Interviewer: The target is a PadR family transcriptional regulator from Alphaproteobacteria: MNQTRRLSELEGAILSEVEHCGQTTAFQVRRAFADSFSLEWKGSAGAVYPAVRRLAQDGLLDASAAQGGRATRRLSITDAGRQALTAWACDAARATSSGVDPFRLRAGIWSLLPASERQALFRELDARIAGNIEEMEAHLGRMNTVERPRVALAIALQQSRRDLLADWADRDAVAPRLSETPAR

The starting design is a 94-residue minibinder: GEFDVDFNVSLDEITAQIGAQVLAMYTEPQIKYLSEEAGLLDDLFEDLAILLEEAEANGGEVNEKAIRDLLKKFQKDAKQALKQFRKEQREANQ

Predicted structure:
């Protein structure tokens, strides 16, 4: 069975930065991740160079020389890379996975906090989410066709998190005795 | 400027410091030249990634001297490249 090269999430994001966002060097790609609204993507900036190396070795990126006796590593996606990127983007099973959502992963643990500590945390979470939404909204007008739906979905996700926190806080206010656990 | 790197942090934080300091040292046209024409930024971060991969393989111990030597080499090479960049700008304006 002929298979396109299966991309990791980082590799798909890198190919998209090169193809859709005009990044022509690995440094520009790394900079894009370092400037991300996502702490997880910021943390992935250090992994960009090994990933670009693997993508080039696998023929998905072309890192061609642009000047005489010095190799300039200008990146462009190859036909094989474009095929792999499309397959990655269209993989319905992976695209619809719940993923490692840091908010969802932590929420169950919040139920174990004393109600007063949970309410203080929720106020801080809500304030941070509101700031993140404002920052994303301020940048929407500058986003290209590929980036705009990504950011719109990020805003929608953050709003749903705020709604959940508000509902939880209302439940705590109605029955605070039932939501408390013994302190450890 | 000069690099001021705290090595008593995670490997990702070391890389982030260097990246941020590069962006603070140079203008956007200089960054573009150092990356796209001279290839020096890719050289720097690729070599840095190799050193940090070696540190991870060796129990997390960072070779600070190797990183400092890498940064010195980059600064020397960047100064030379930026002299060439300014010469090319003058010739393009004539």
């Amino acid at each position: 069975m002929n298979q396109t090269r299966r991309l990791s999430e980082l590799e798909g994001a890198i190919l998209s930065e090169v193809e859709h966002c005009g990044q022509t060097t690995a440094f520009q790609v790394r900079r894009a991740f370092a400037d991300s609204f996502s702490l997880e993507w910021k943390g992935s900036a250090g992994a960009v160079y090994p990933a670009v190396r693997r993508l080039a070795q696998d023929g998905l990126l072309d890192a061609s020389a642009a000047q005489g006796g010095r190799a300039t590593r200008r990146l462009s996606i190859t036909d094989a890379g474009r095929q792999a990127l499309t397959a990655w983007a269209c993989d319905a099973a992976r695209a619809t996975s719940s993923g490692v959502d840091p908010f969802r992963l932590r929420a169950g643990i919040w139920s174990l906090l004393p109600a007063s500590e949970r309410q203080a945390l929720f106020r801080e979470l809500d304030a941070r989410i509101a700031g993140n939404i404002e920052e994303m909204e301020a940048h929407l007008g500058r986003m290209n066709t590929v980036e705009r739906p990504r950011v719109a979905l990020a805003i929608a996700l953050q709003q749903s998190r705020r709604d959940l926190l508000a509902d939880w806080a209302d439940r705590d206010a109605v029955a605070p005795r039932l939501s408390e656990t013994p302190a450890r | 400027g000069e690099f001021d790197v705290d090595f008593n942090v995670s490997l990702d934080e070391i890389t982030a410091q260097i990246g941020a300091q590069v962006l603070a040292m140079y203008t956007e046209p200089q960054i573009k030249y150092l990356s796209e024409e001279a290839g020096l930024l890719d050289d720097l971060f690729e070599d840095l990634a190799i050193l940090l991969e070696e540190a991870e393989a060796n129990g997390g111990e960072v070779n600070e001297k190797a990183i400092r030597d890498l940064l010195k080499k980059f600064q020397k090479d960047a100064k030379q490249a930026l002299k060439q960049f300014r010469k090319e700008q003058r010739e393009a304006n004539q």

How does it sit?

Designer: Its three helices meet an arginine-rich surface. Binder Leu23, Leu41 and Phe45 gather around target Phe27, while binder Asp42, Phe45 and Glu46 lie against target Tyr49. Acidic binder residues pair with the surrounding arginines. Every structure and change in binding here is predicted, with nothing measured.

Interviewer: Binder Ala49, in the third helix, rests on target Pro50. Does Ala49Ser strengthen or weaken the complex?

Designer: It is predicted to strengthen it. Serine keeps that contact and hydrogen-bonds to target Arg53, which also gains a salt bridge with binder Glu46. The small hydroxyl probably helps position the arginine. This mutant becomes the reference, the design that subsequent swaps build on.

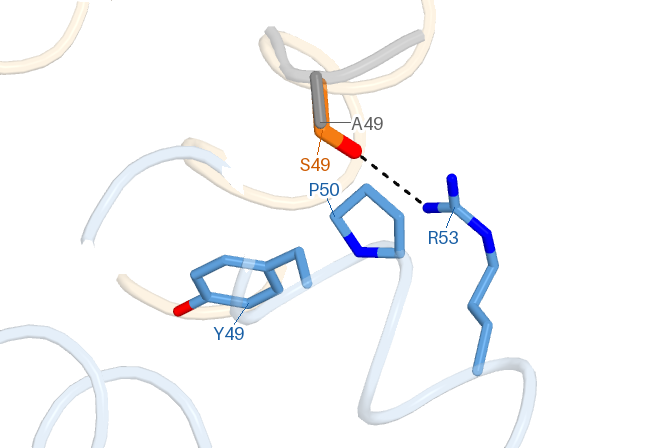
Ala49Ser, with the old side chain gray, the new one orange, and target Tyr49, Pro50 and Arg53 blue. Here and below, any dashes link polar atoms that lie close in one sampled model; the description keeps to bonds found in a majority of the models.

Interviewer: Binder Glu46 touches target Tyr49 and pairs with Arg53 and Arg73, while binder Ser49 meets target Pro50 and Arg53. Is Glu46Tyr + Ser49Lys a gain, a loss or neutral?

Designer: A large predicted loss, with no reliable placement of the binder. Removing an acid and adding a positive charge beside arginines may cause repulsion, though neither swap can be blamed alone.

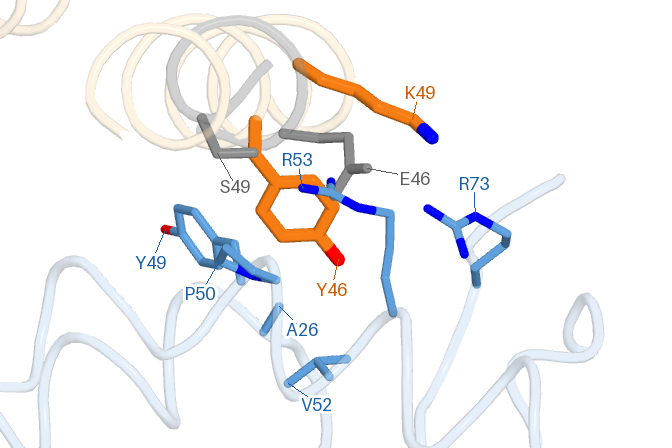
Glu46Tyr + Ser49Lys, with target Tyr49, Pro50, Arg53 and Arg73.

Interviewer: Assume Glu46Phe alone replaces that arginine-pairing glutamate. Is binding predicted to drop?

Designer: Yes, it is predicted to drop. The ring lies against target Ala26 and Tyr49, and binder Asp42 shifts its packing from that tyrosine to the alanine. Nonpolar contact apparently cannot repay the lost salt bridges.

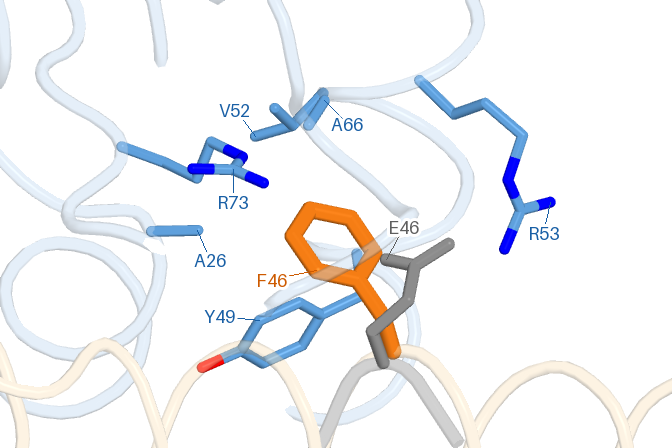
Glu46Phe, with target Ala26, Tyr49, Arg53 and Arg73.

Interviewer: Binder Leu23, in the first helix, leans on target Arg31, and binder Glu46 still spans target Tyr49, Arg53 and Arg73. Is Leu23Val + Glu46Asp better, worse or equivalent?

Designer: A far worse binder, as modelled. Aspartate keeps both salt bridges but loses the tyrosine, and valine hardly reaches the target. The binder shifts, forming other contacts but losing hydrogen bonds to target Thr25, Gln28 and Arg30. Shorter side chains may fit poorly, though their effects aren't separated.

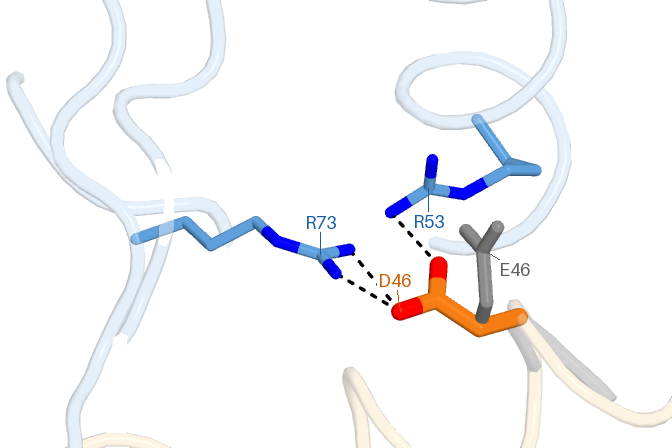
Glu46Asp, with target Arg53 and Arg73 and the old binder overlaid on the new pose.

Interviewer: Binder Asp12, in the first helix, grazes target Gly43 and Gly46, and binder Gly39, in a loop, grazes target Thr72. Which binds more tightly, Asp12Thr + Gly39Phe or the reference?

Designer: The reference, by a wide predicted margin. The mutant finds no dependable binding position. Those faint contacts don't explain it, but the loop may need glycine's flexibility or small size.

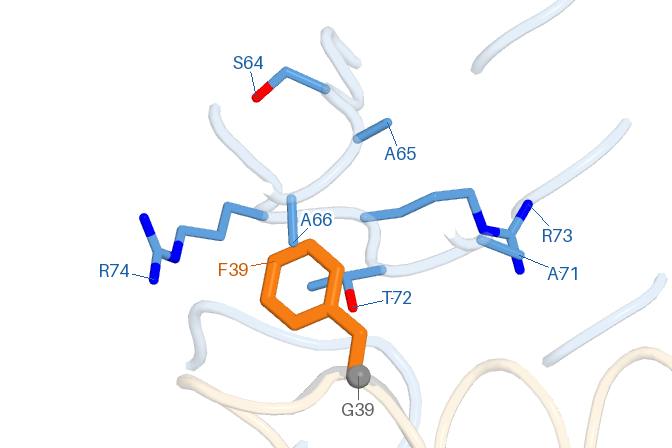
Gly39Phe overlaid on the earlier design's pose, with target Ala71, Thr72, Arg73 and Arg74.

Interviewer: Can I order Glu46Val without losing binding, given the glutamate's contacts with target Tyr49, Arg53 and Arg73?

Designer: No, binding is expected to fall sharply, and how the mutant would sit is uncertain. Like phenylalanine, valine cannot form salt bridges. It is also short and less suited to a helix, which may explain the heavier penalty.

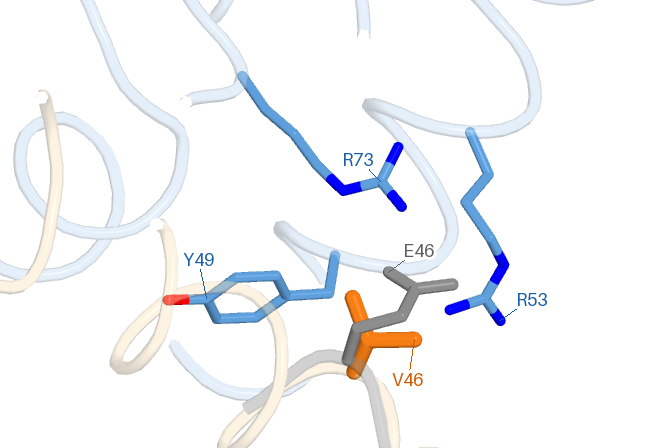
Glu46Val, with target Tyr49, Arg53 and Arg73.

Interviewer: Binder Val22, in the first helix, has no consistent contact with the target. Does Val22Phe strengthen or weaken the complex?

Designer: It weakens the predicted complex. The ring reaches target Phe27, but binder Leu23 leaves target Arg31. Hydrogen bonds to target Thr25 and Arg74 disappear, while one to Thr72 forms. The added bulk seems to unsettle its neighbours.

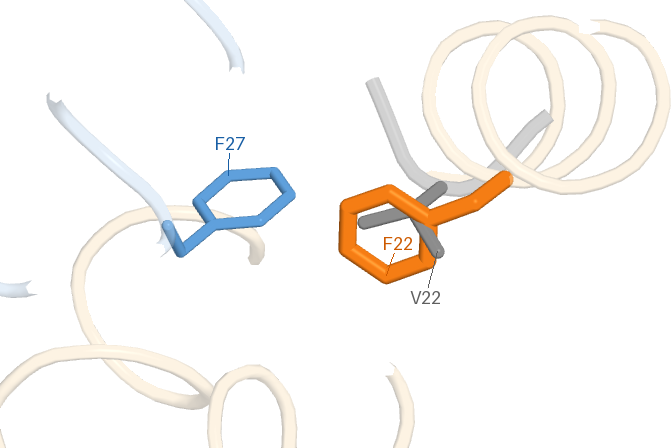
Val22Phe, with target Phe27.

Interviewer: Binder Phe45, in the third helix, nestles among target Phe27, Arg30 and Tyr49. How would you label Phe45His: gain, loss or neutral?

Designer: A large computed loss, leaving no trustworthy bound structure. Histidine is smaller and more polar, so it probably fills this aromatic patch poorly.

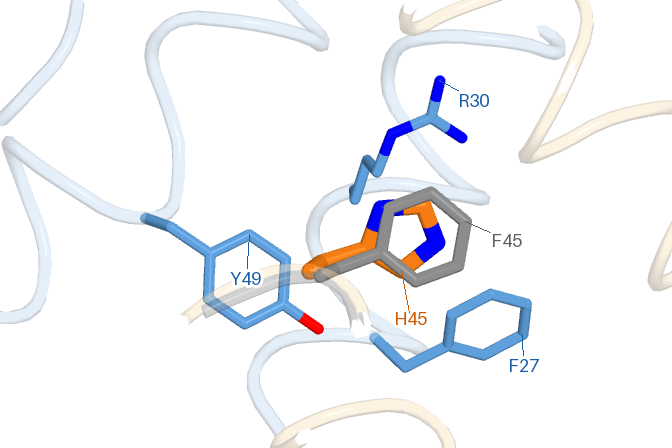
Phe45His overlaid on the earlier design's pose, with target Phe27, Arg30 and Tyr49.

Interviewer: Binder Ala16, in the first helix, brushes target Arg30, and binder Glu28, in the second, forms a salt bridge with target Arg31. With Ala16Gln + Glu28Gln, would binding drop?

Designer: Yes, that is the prediction. Gln16 hydrogen-bonds to the backbone of target Lys42, and Gln28 holds the arginine with only a hydrogen bond. Losing the charge pair is a plausible cause, although the swaps come together.

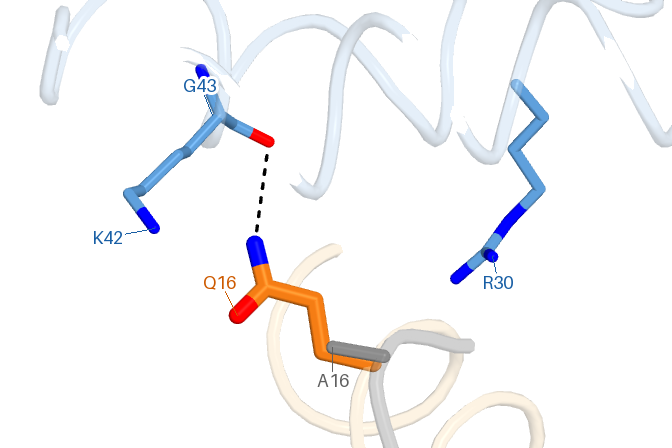
Ala16Gln, with target Arg30, Lys42 and Gly43.

Interviewer: Binder Ser35, in the second helix, hydrogen-bonds to target Thr25. Evaluate Ser35Asp: better, worse or equivalent?

Designer: A better binder by prediction, and the new reference. Aspartate keeps the bond and fits against target Thr25 and Phe27. Elsewhere, binder Thr15 adds a hydrogen bond to target Arg30, and binder Glu36 settles against target Arg74. A closer fit and negative charge on a positive surface may both help.

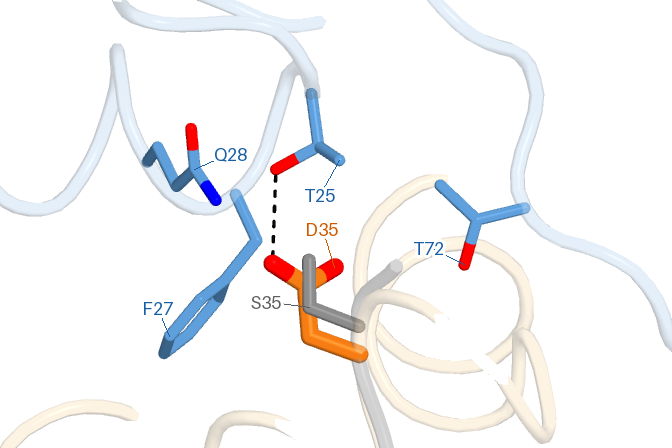
Ser35Asp, with target Thr25, Phe27, Gln28 and Thr72.

Interviewer: Binder Asp12 just reaches target Gly43, and binder Ile31, in the second helix, skims target Phe27 and Arg31. Which binds more tightly, Asp12Glu + Ile31Lys or the reference?

Designer: The reference is predicted to. Glu12 makes fuller contact with the glycine, but Lys31 puts a positive charge near target Arg31. That repulsion may outweigh any benefit, though neither swap is isolated.

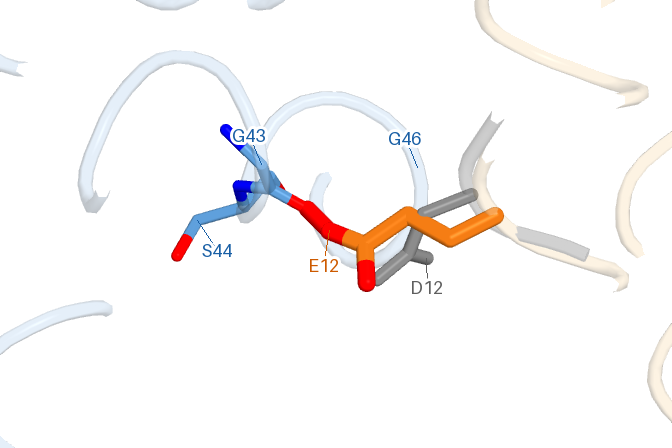
Asp12Glu, with target Gly43, Ser44 and Gly46.

Interviewer: Binder Thr15, in the first helix, hydrogen-bonds to target Arg30. Binder Glu37, in the second, now only brushes target Ala71 and Arg74. Can I order Thr15Asp + Glu37Asn without losing binding?

Designer: Yes, binding is expected to improve, so this becomes the reference. Asp15 keeps the backbone hydrogen bond to target Arg30 and adds a salt bridge. It also sits against target Gly46 and bonds to its backbone. Asn37 scarcely meets target Thr72, and binder Glu36 loses its packing against target Arg74. The contacts suggest that the new charge pair helps, but the gain belongs to both swaps together.

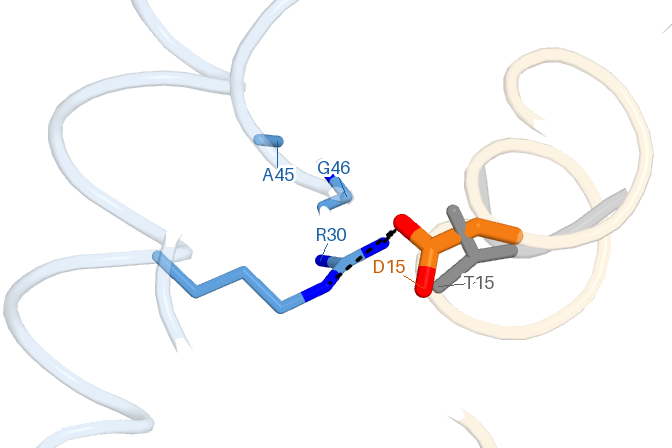
Thr15Asp, with target Arg30, Ala45 and Gly46.

Interviewer: Binder Leu23 still rests on target Arg31. Does Leu23Ile strengthen or weaken the complex?

Designer: Neither, as modelled. Isoleucine keeps the contact, probably because it is similarly sized and nonpolar. Binder Asp43 loses its salt bridge to target Arg73 without evident cost. The reference keeps leucine.

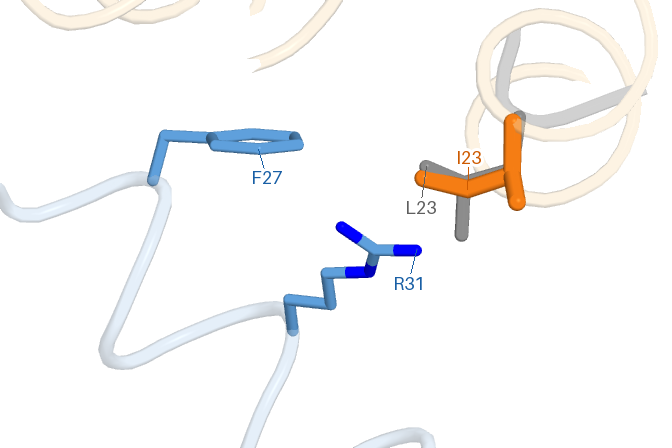
Leu23Ile, with target Phe27 and Arg31.

Interviewer: Binder Ala38, in the second helix, lightly touches target Arg70 and Ala71. Is Ala38Asn a gain, a loss or neutral?

Designer: About neutral in predicted binding, so alanine stays. Asparagine only skims target Ala71 and Thr72, apparently too lightly to matter.

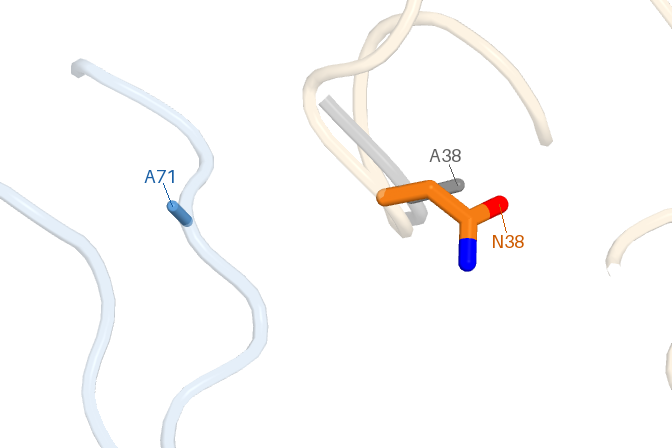
Ala38Asn, with target Ala71.

Interviewer: Binder Ser49 touches target Pro50 and hydrogen-bonds to target Arg53. Assuming Ser49Gln, is binding predicted to drop?

Designer: Yes, predicted binding falls. Glutamine lies against target Gly46 and Pro50, but target Arg53 loses the hydrogen bond, its packing with binder Glu46 and its salt bridge with binder Glu53. New salt bridges to target Arg73 and Arg74 seem not to compensate. The longer side chain probably disrupts the arrangement serine supports.

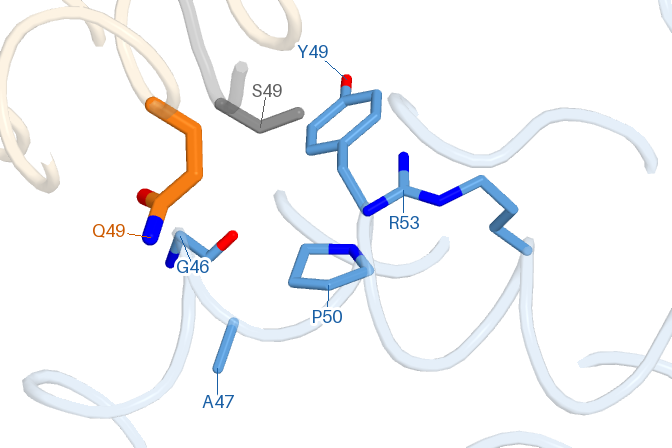
Ser49Gln, with target Gly46, Tyr49, Pro50 and Arg53.

Interviewer: Which design ranks highest overall?

Designer: Ala49Ser + Ser35Asp + Thr15Asp + Glu37Asn, which has a confidently modelled interface and is predicted to bind far better than the start.

Its sequence is: GEFDVDFNVSLDEIDAQIGAQVLAMYTEPQIKYLDENAGLLDDLFEDLSILLEEAEANGGEVNEKAIRDLLKKFQKDAKQALKQFRKEQREANQ

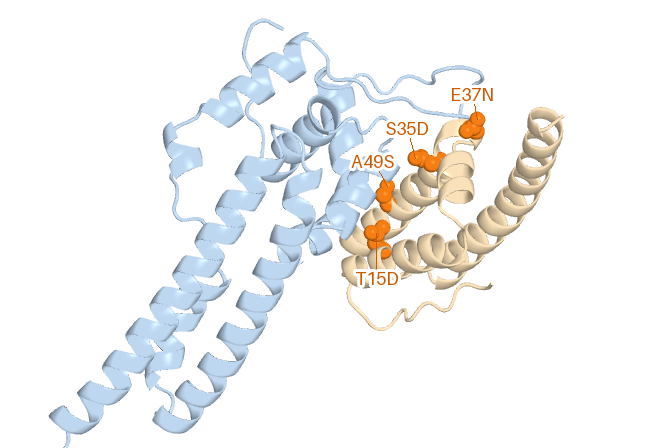
The final complex, with the target pale blue, the binder pale orange and side chains that differ from the start as orange spheres.

Interviewer: What does this target want from a binder?

Designer: The predictions favor a nonpolar centre surrounded by acids. Binder Leu41 and Phe45 cover target Phe27, with the phenylalanine also reaching target Arg30 and Tyr49. Leucine or isoleucine suits binder position 23. Around these, binder Asp15 pairs with target Arg30, Glu28 with target Arg31, Asp43 and Asp47 with target Arg70, and Glu46 and Glu53 with target Arg53. Short hydrogen-bonding side chains suit binder positions 35 and 49, aspartate and serine respectively.

They disfavor replacing binder Glu46, histidine at 45, and extra bulk at 22 or 49. Less certainly, because the evidence comes from paired swaps, they also disfavor neutralizing binder Glu28, enlarging binder Gly39, and placing lysines beside the target's arginines.